# A nanobody against the sulfur carrier ThiS

The surface we examined was a patch of strands and loops, edged by a little helix and running out into a glycine-rich tail. It belonged to the thiamine biosynthesis protein ThiS from Carboxydocella, and the binder was a nanobody of 116 residues.

The target sequence: MVEILLNGQPTSIEAGTTIAALLASKNLNPQLVVVEVNREIIDRNRFAEVALNPGDQVEIVKFLGGG

The starting nanobody: QVQLQESGGGLVQAGGSLRLSCAASGNTSSILIMGWYRQAPGKEREFVAGIAKTTTLFADSVKGRFTISRDNAKNTVYLQMNSLKPEDTAVYYCAALERTSRRQYWGQGTQVTVSS

Modelled complex:
């Protein structure tokens, strides 16, 4: 288990967890989110290949209707 | 504060194309995502498309027909709508989301009407 900062909260994940796996674990549609890792926006086509590291600052941002 | 100004709405025949523009002004450096929502009469406002840097997001109902782009020098986002259908008829709203506060800003809307 490694710890990341997810939307400002310490979160434990398995070592080697990808962005895609993290989104799936939270039932988030990758087509409807923007993901930043350490203030870099990660293109959706890289979600399955980018693994998260200990201490990564991860922001998952939904741009959905109904403000 | 951020102000959003939409333009480009109008009446178009089914199968046609229309391009919407949304110009942002004010304190725009804090904006993470810009995009478009729409609201048809009697329905809830729904997400259409969004852009953050080079990442784009689309509702399933418009995927493959609409494209979105951003001109950073002009702080303007464009929605290119192709292969329009009568069900695309709605008021289209530009929206912007701030990075840190997650505050959303809305334009006043522009009417798009697709006739059969």
């Amino acid at each position: 288990m490694v710890e990341i900062l997810l939307n400002g909260q310490p979160t434990s994940i398995e070592a080697g967890t990808t962005i895609a796996a993290l989104l799936a674990s939270k039932n988030l549609n990758p087509q409807l989110v923007v993901v930043e890792v350490n203030r870099e926006i990660i293109d959706r086509n890289r979600f399955a290949e980018v693994a998260l590291n200990p201490g990564d600052q991860v922001e998952i941002v939904k741009f959905l209707g109904g403000g | 504060q951020v102000q959003l100004q939409e333009s480009g709405g109008g009446l178009v025949q089914a199968g046609g194309s229309l391009r919407l523009s949304c110009a942002a002004s004010g304190n725009t450096s804090s904006i993470l995502i810009m995009g478009w929502y729409r609201q048809a009469p009697g329905k809830e406002r729904e997400f259409v498309a969004g852009i953050a840097k080079t990442t784009t997001l689309f509702a399933d109902s418009v995927k493959g027909r609409f494209t979105i782009s951003r001109d950073n020098a002009k702080n303007t986002v464009y929605l290119q709508m192709n292969s329009l259908k009568p069900e695309d008829t709605a008021v289209y709203y530009c929206a912007a989301l701030e990075r840190t506060s997650r505050r959303q800003y809305w334009g006043q809307g522009t009417q798009v009407t697709v006739s059969s």

Every structure and outcome here came from a computational model and remained an unverified prediction. Residues were numbered sequentially along each chain, not by an antibody scheme. Each variant was built on, and compared with, the best design so far, which I call the parent sequence. At the outset, the model could not place the nanobody on ThiS with confidence.

## L32F

We began in the binder's CDR1, where L32, with no dependable target contacts, became phenylalanine. The replacement appeared inconsequential for predicted binding. The larger, aromatic side chain left the pose uncertain, and the starting design remained the parent sequence.

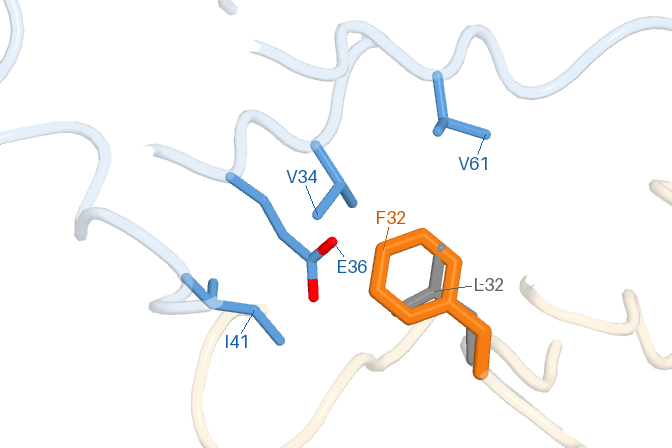
L32F is shown with the old side chain in gray, the new one in orange, and target residues V34, E36, I41 and V61 in blue. Each close-up shows one of several predicted models, with close polar atoms joined by dashes; the text follows the consensus of the predictions, so the two can differ.

## G50Y/T55R

This variant put tyrosine and arginine at two CDR2 positions, neither with a known partner on the target. Its predicted binding was judged worse than that of the parent sequence. The pose stayed unresolved. Added bulk or positive charge might have been unwelcome, but the two replacements could not be separated, and both were dropped.

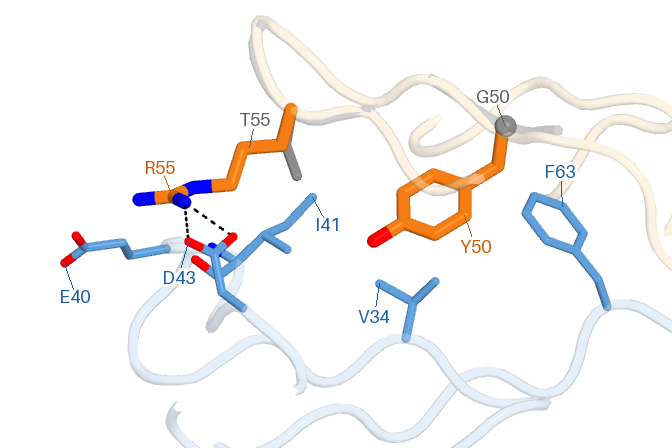
G50Y/T55R is shown near target V34, E40, I41, D43 and F63, with the old binder laid onto the new pose.

## T54S

T54 in CDR2, also without a reliable contact, lost a methyl group while keeping its hydroxyl. The variant was expected to bind on par with the parent sequence. This modest change produced no trustworthy pose and was not retained.

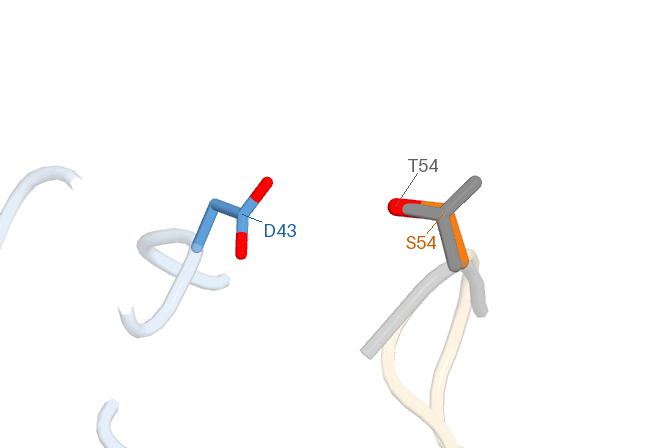
T54S is shown beside target D43.

## I33E

Back in CDR1, the binder's I33, whose contacts were undetermined, became glutamate. The takeaway was that predicted binding deteriorated. Trading a hydrocarbon for a charge could have made burial costly, although there was still no firm pose to check that against. Isoleucine stayed.

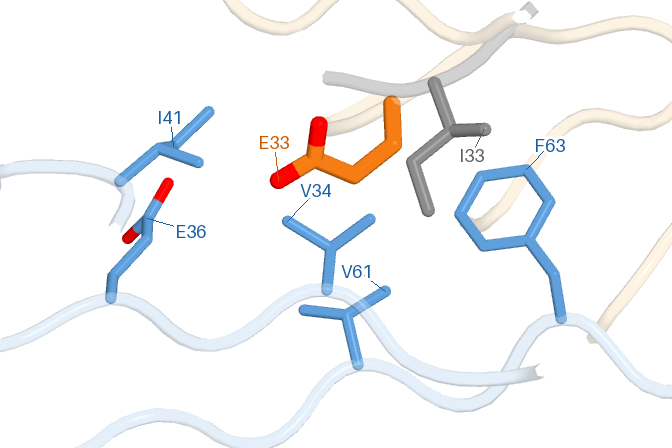
I33E is shown among target V34, E36, I41, V61 and F63.

## T56V

T56 in CDR2 had no established partner, and valine offered nearly the same shape without the hydroxyl. In the model, this variant bound no differently. Its placement remained doubtful, and the parent sequence was kept.

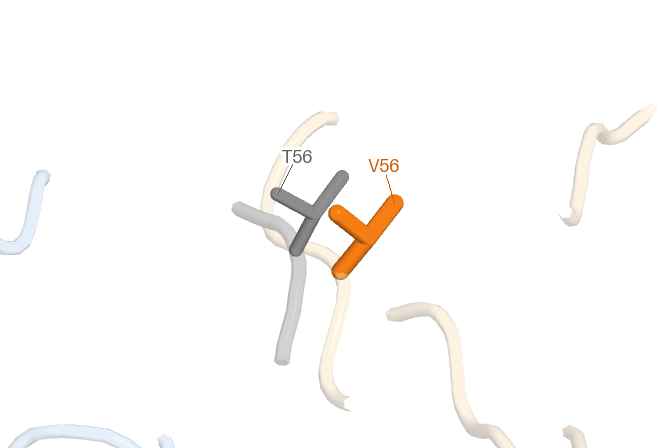
T56V is shown with no target residue close enough to be drawn.

## T54Y/T55M

Two neighboring CDR2 threonines, neither with assignable contacts, gave way to tyrosine and methionine. Against the target, the variant was predicted to perform on par with the parent sequence. The extra nonpolar surface did not settle the pose, and neither replacement went forward.

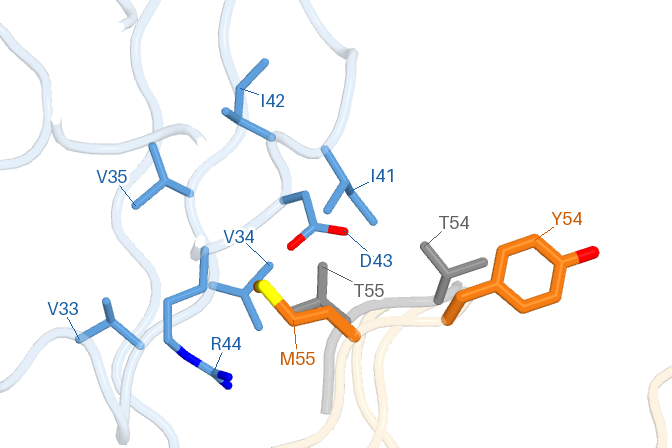
T54Y/T55M is shown near target V33, V34, V35, I41, I42, D43 and R44.

## F58I

At the end of CDR2, F58 had no contact we could rely on, and its ring was exchanged for a branched chain. The replacement appeared to make little difference to computed binding. The complex was still poorly defined, so phenylalanine remained.

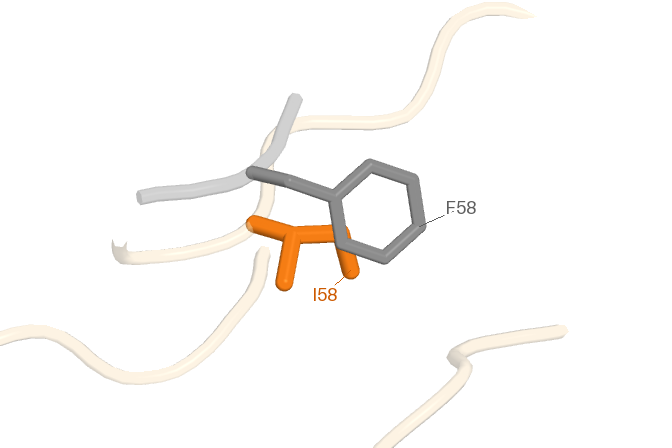
F58I is shown with no target residue near enough to appear.

## G35W

G35 in CDR1, with no known target contact, went from the smallest residue to the largest. Its predicted binding was judged equivalent to that of the parent sequence. With the pose still uncertain, this said little about whether a real interface had room for tryptophan. Glycine stayed.

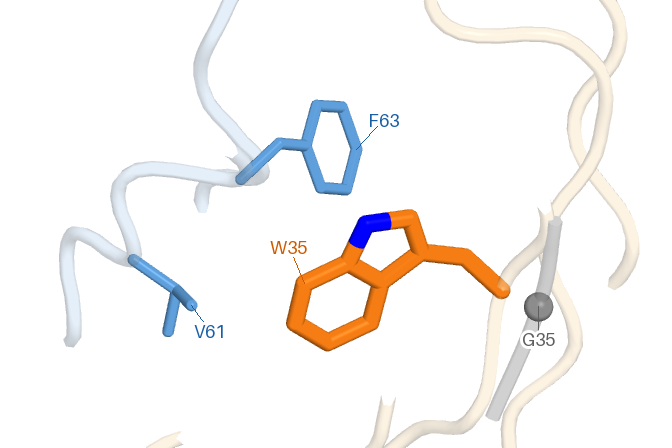
G35W is shown near target V61 and F63, with the old binder laid onto the new pose.

## L97T

In CDR3, L97, likewise without a defined partner, became the smaller, more polar threonine. The variant was expected to bind far more strongly than the parent sequence. A confident pose now emerged, with T97 just grazing the target's V61.

So light a contact did not explain so large a gain. Perhaps leucine had obstructed the approach to the target's strand, or threonine favored a more suitable CDR3 shape. L97T became the parent sequence.

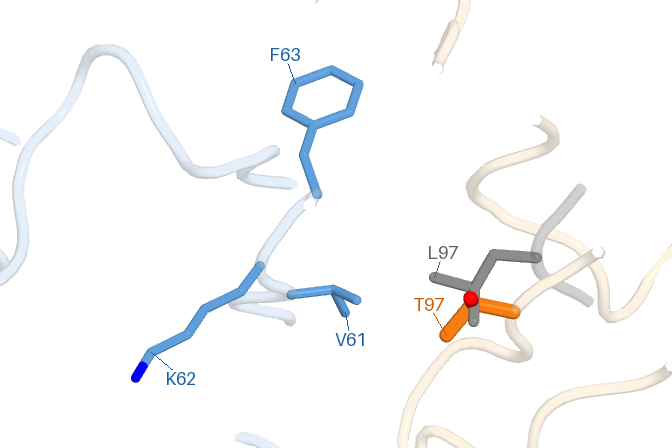
L97T is shown beside target V61, K62 and F63.

## G50L

The binder's G50, which lay in glancing contact with the target's F63, became leucine. Here the takeaway was a decline in predicted binding. L50 packed against target V34 and F63, but elsewhere the binder's I33 lost F63 and its A52 lost V34.

The new side chain seemed to have gained its contacts at its neighbors' expense. A need for open space here would also have fitted the earlier G50Y/T55R result. Glycine was kept.

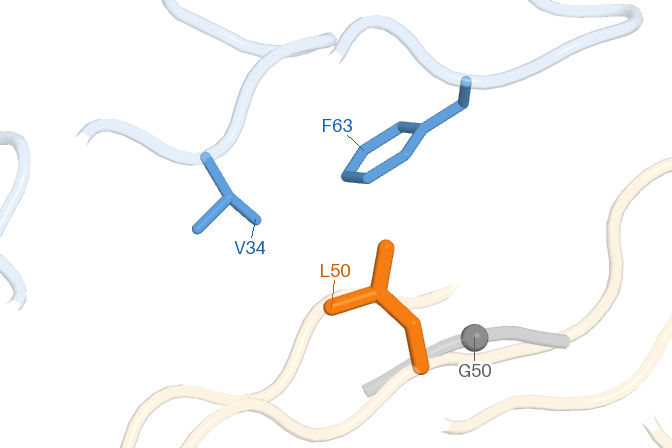
G50L is shown against target V34 and F63.

## K53I

K53 in CDR2, which only brushed the target's I41, was changed to isoleucine. The modelled interface bound about as well as before. I53 did rest more fully against I41, but this added hydrophobic contact brought no clear return, and lysine stayed.

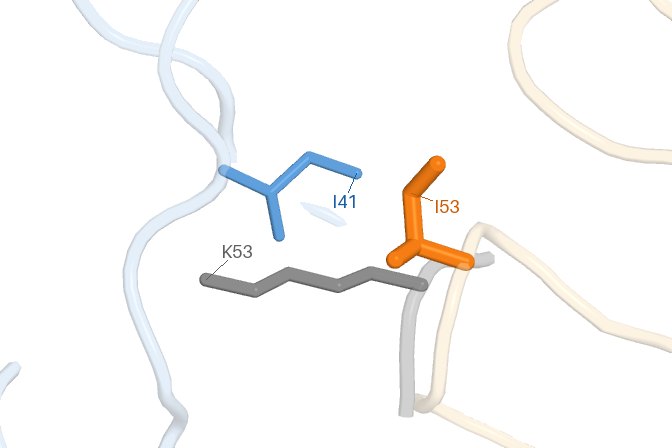
K53I is shown next to target I41.

## A52G

A52 in CDR2 sat against the target's V34, and glycine removed its single methyl group. The variant was predicted to perform far worse than the parent sequence, and the model could no longer place it reliably. That methyl probably filled a snug space against V34, and glycine may also have loosened the loop. Alanine was retained.

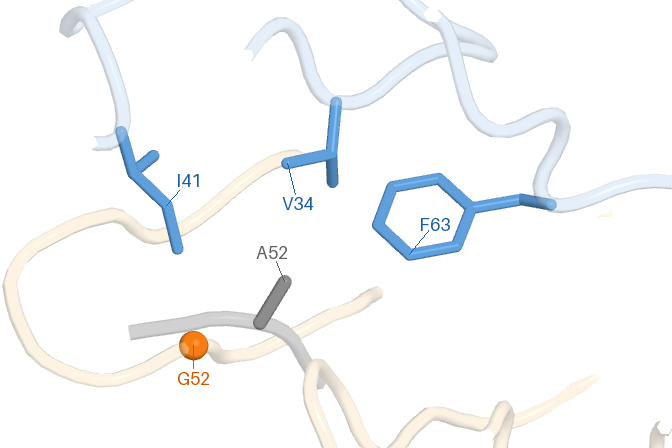
A52G is shown near target V34, I41 and F63.

## I33M

The binder's I33 nestled against target V34, V61 and F63, and this variant substituted methionine. The replacement appeared severely detrimental to predicted binding, and the pose became uncertain. Methionine was still hydrophobic, so its longer, more flexible, unbranched chain was the likely problem. It was not adopted.

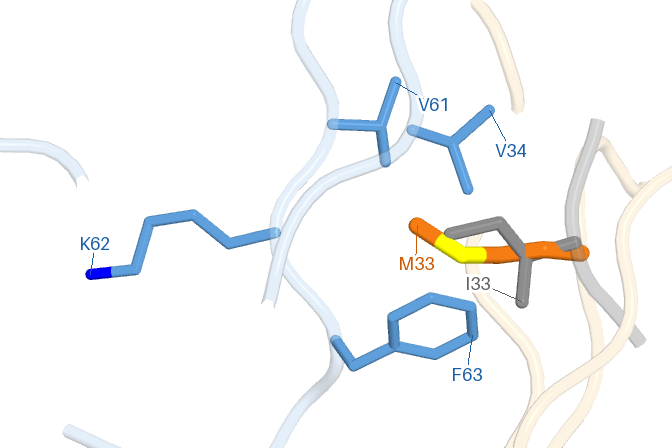
I33M is shown with target V34, V61, K62 and F63.

## I33L

The same isoleucine, with its contacts to target V34, V61 and F63, was next exchanged for its isomer leucine. Computed binding was judged equivalent to that of the parent sequence. L33 held on to V61 and F63, though not V34. A branched chain of the same volume apparently sufficed, but it offered no advantage, and I33 remained.

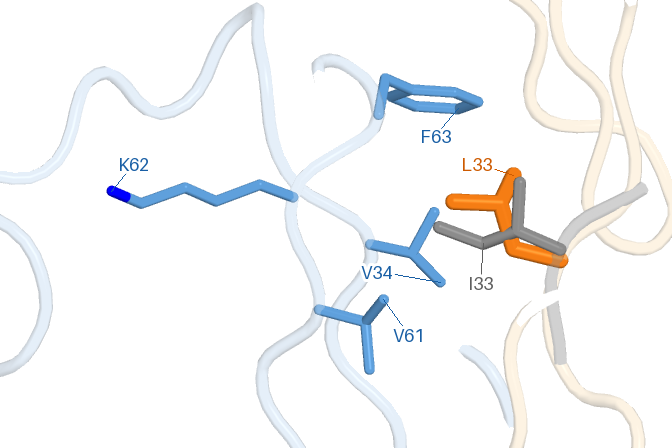
I33L is shown with target V34, V61, K62 and F63.

## I33F

Phenylalanine then took the place of I33, facing that same cluster of target V34, V61 and F63. The variant was expected to bind far more weakly than the parent sequence, and no reliable pose survived. The ring was probably too large and rigid. Together with the glutamate, methionine and leucine variants, this suggested a site suited to compact, branched hydrocarbons. Isoleucine stayed.

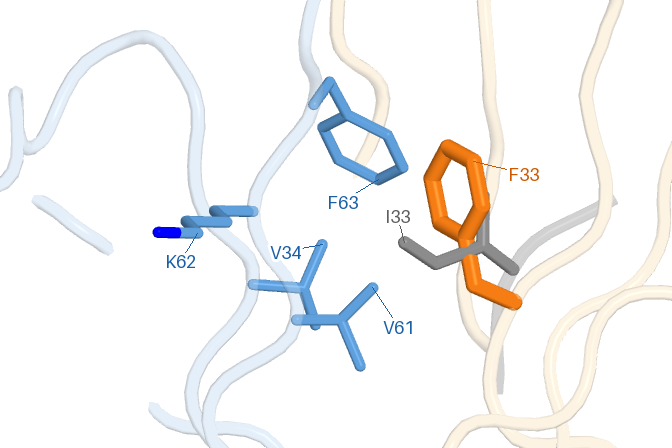
I33F is shown with target V34, V61, K62 and F63.

## S101T/Q104M

This variant changed two CDR3 residues: S101, which made no lasting target contact, and Q104, which skimmed the target's G65. The takeaway was that predicted binding improved. T101 still had no steady partner, whereas M104 lay against G65.

A flexible, nonpolar chain could have suited the exposed backbone of the glycine tail, and threonine could have stiffened the loop. Neither was tested alone, so the credit belonged to the pair, and both entered the parent sequence.

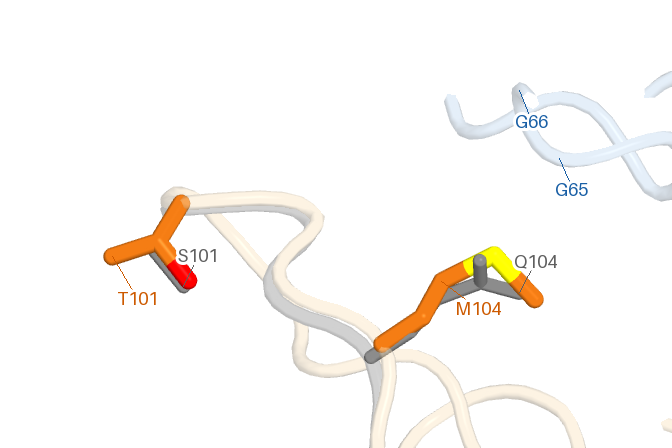
S101T/Q104M is shown near target G65 and G66.

## T55I

T55 in CDR2, which rested on the target's F63, became isoleucine. The modelled interface bound better than that of the parent sequence. I55 kept F63 and also reached target I41, so the replacement was carried forward.

Isoleucine preserved threonine's branching near the backbone while exchanging its hydroxyl for more hydrocarbon, which plausibly suited these nonpolar partners. Arginine and methionine had shown no benefit here, but each had come with another replacement, in a parent sequence that lacked a settled pose.

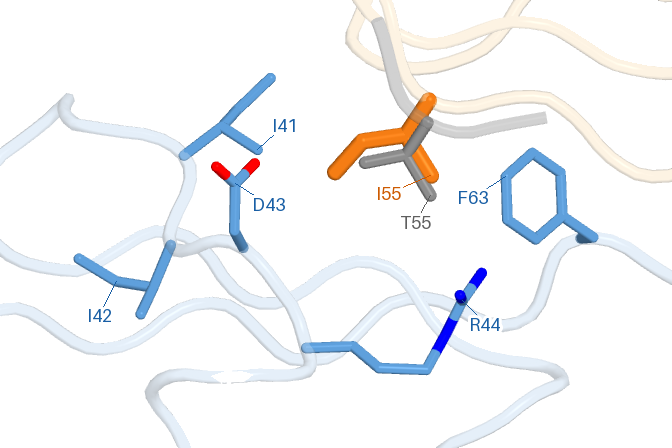
T55I is shown near target I41, I42, D43, R44 and F63.

## What the predictions favored on ThiS

The best design carried T55I/L97T/S101T/Q104M. It had a confidently modelled interface and far better predicted binding than the starting nanobody.

Its sequence: QVQLQESGGGLVQAGGSLRLSCAASGNTSSILIMGWYRQAPGKEREFVAGIAKTITLFADSVKGRFTISRDNAKNTVYLQMNSLKPEDTAVYYCAATERTTRRMYWGQGTQVTVSS

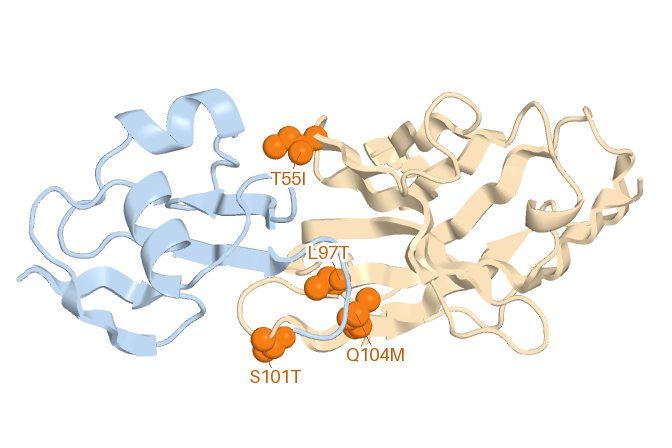
The final complex is shown with the target in pale blue, the binder in pale orange, and side chains that differ from the start as orange spheres.

The heart of the modelled site was the hydrophobic group of target V34, I41, V61 and F63. The binder's L32, I33, A52, I55 and T97 covered it, while its F47 met target F63 and L64, and its L57 met target L32 and F63.

Polar contacts lay around this core. The binder's Y37 hydrogen-bonded to the backbone of target F63 and G65, and its T100 hydrogen-bonded to target E59. Binder R99 formed a salt bridge with target E36, though it also lay close to the like charge of target R39, and binder R102 leaned on target N7 and V61. None of these polar residues was varied, so their importance went untested.

Above all, the predictions favored close fit over added bulk. On the binder, that meant threonine rather than leucine at 97, isoleucine or leucine at 33, alanine at 52, glycine at 50 and isoleucine at 55, with T101 and M104 taken together. They argued against a charged, long or aromatic side chain at 33, against removing the methyl at 52, and against filling position 50 at the cost of neighboring contacts.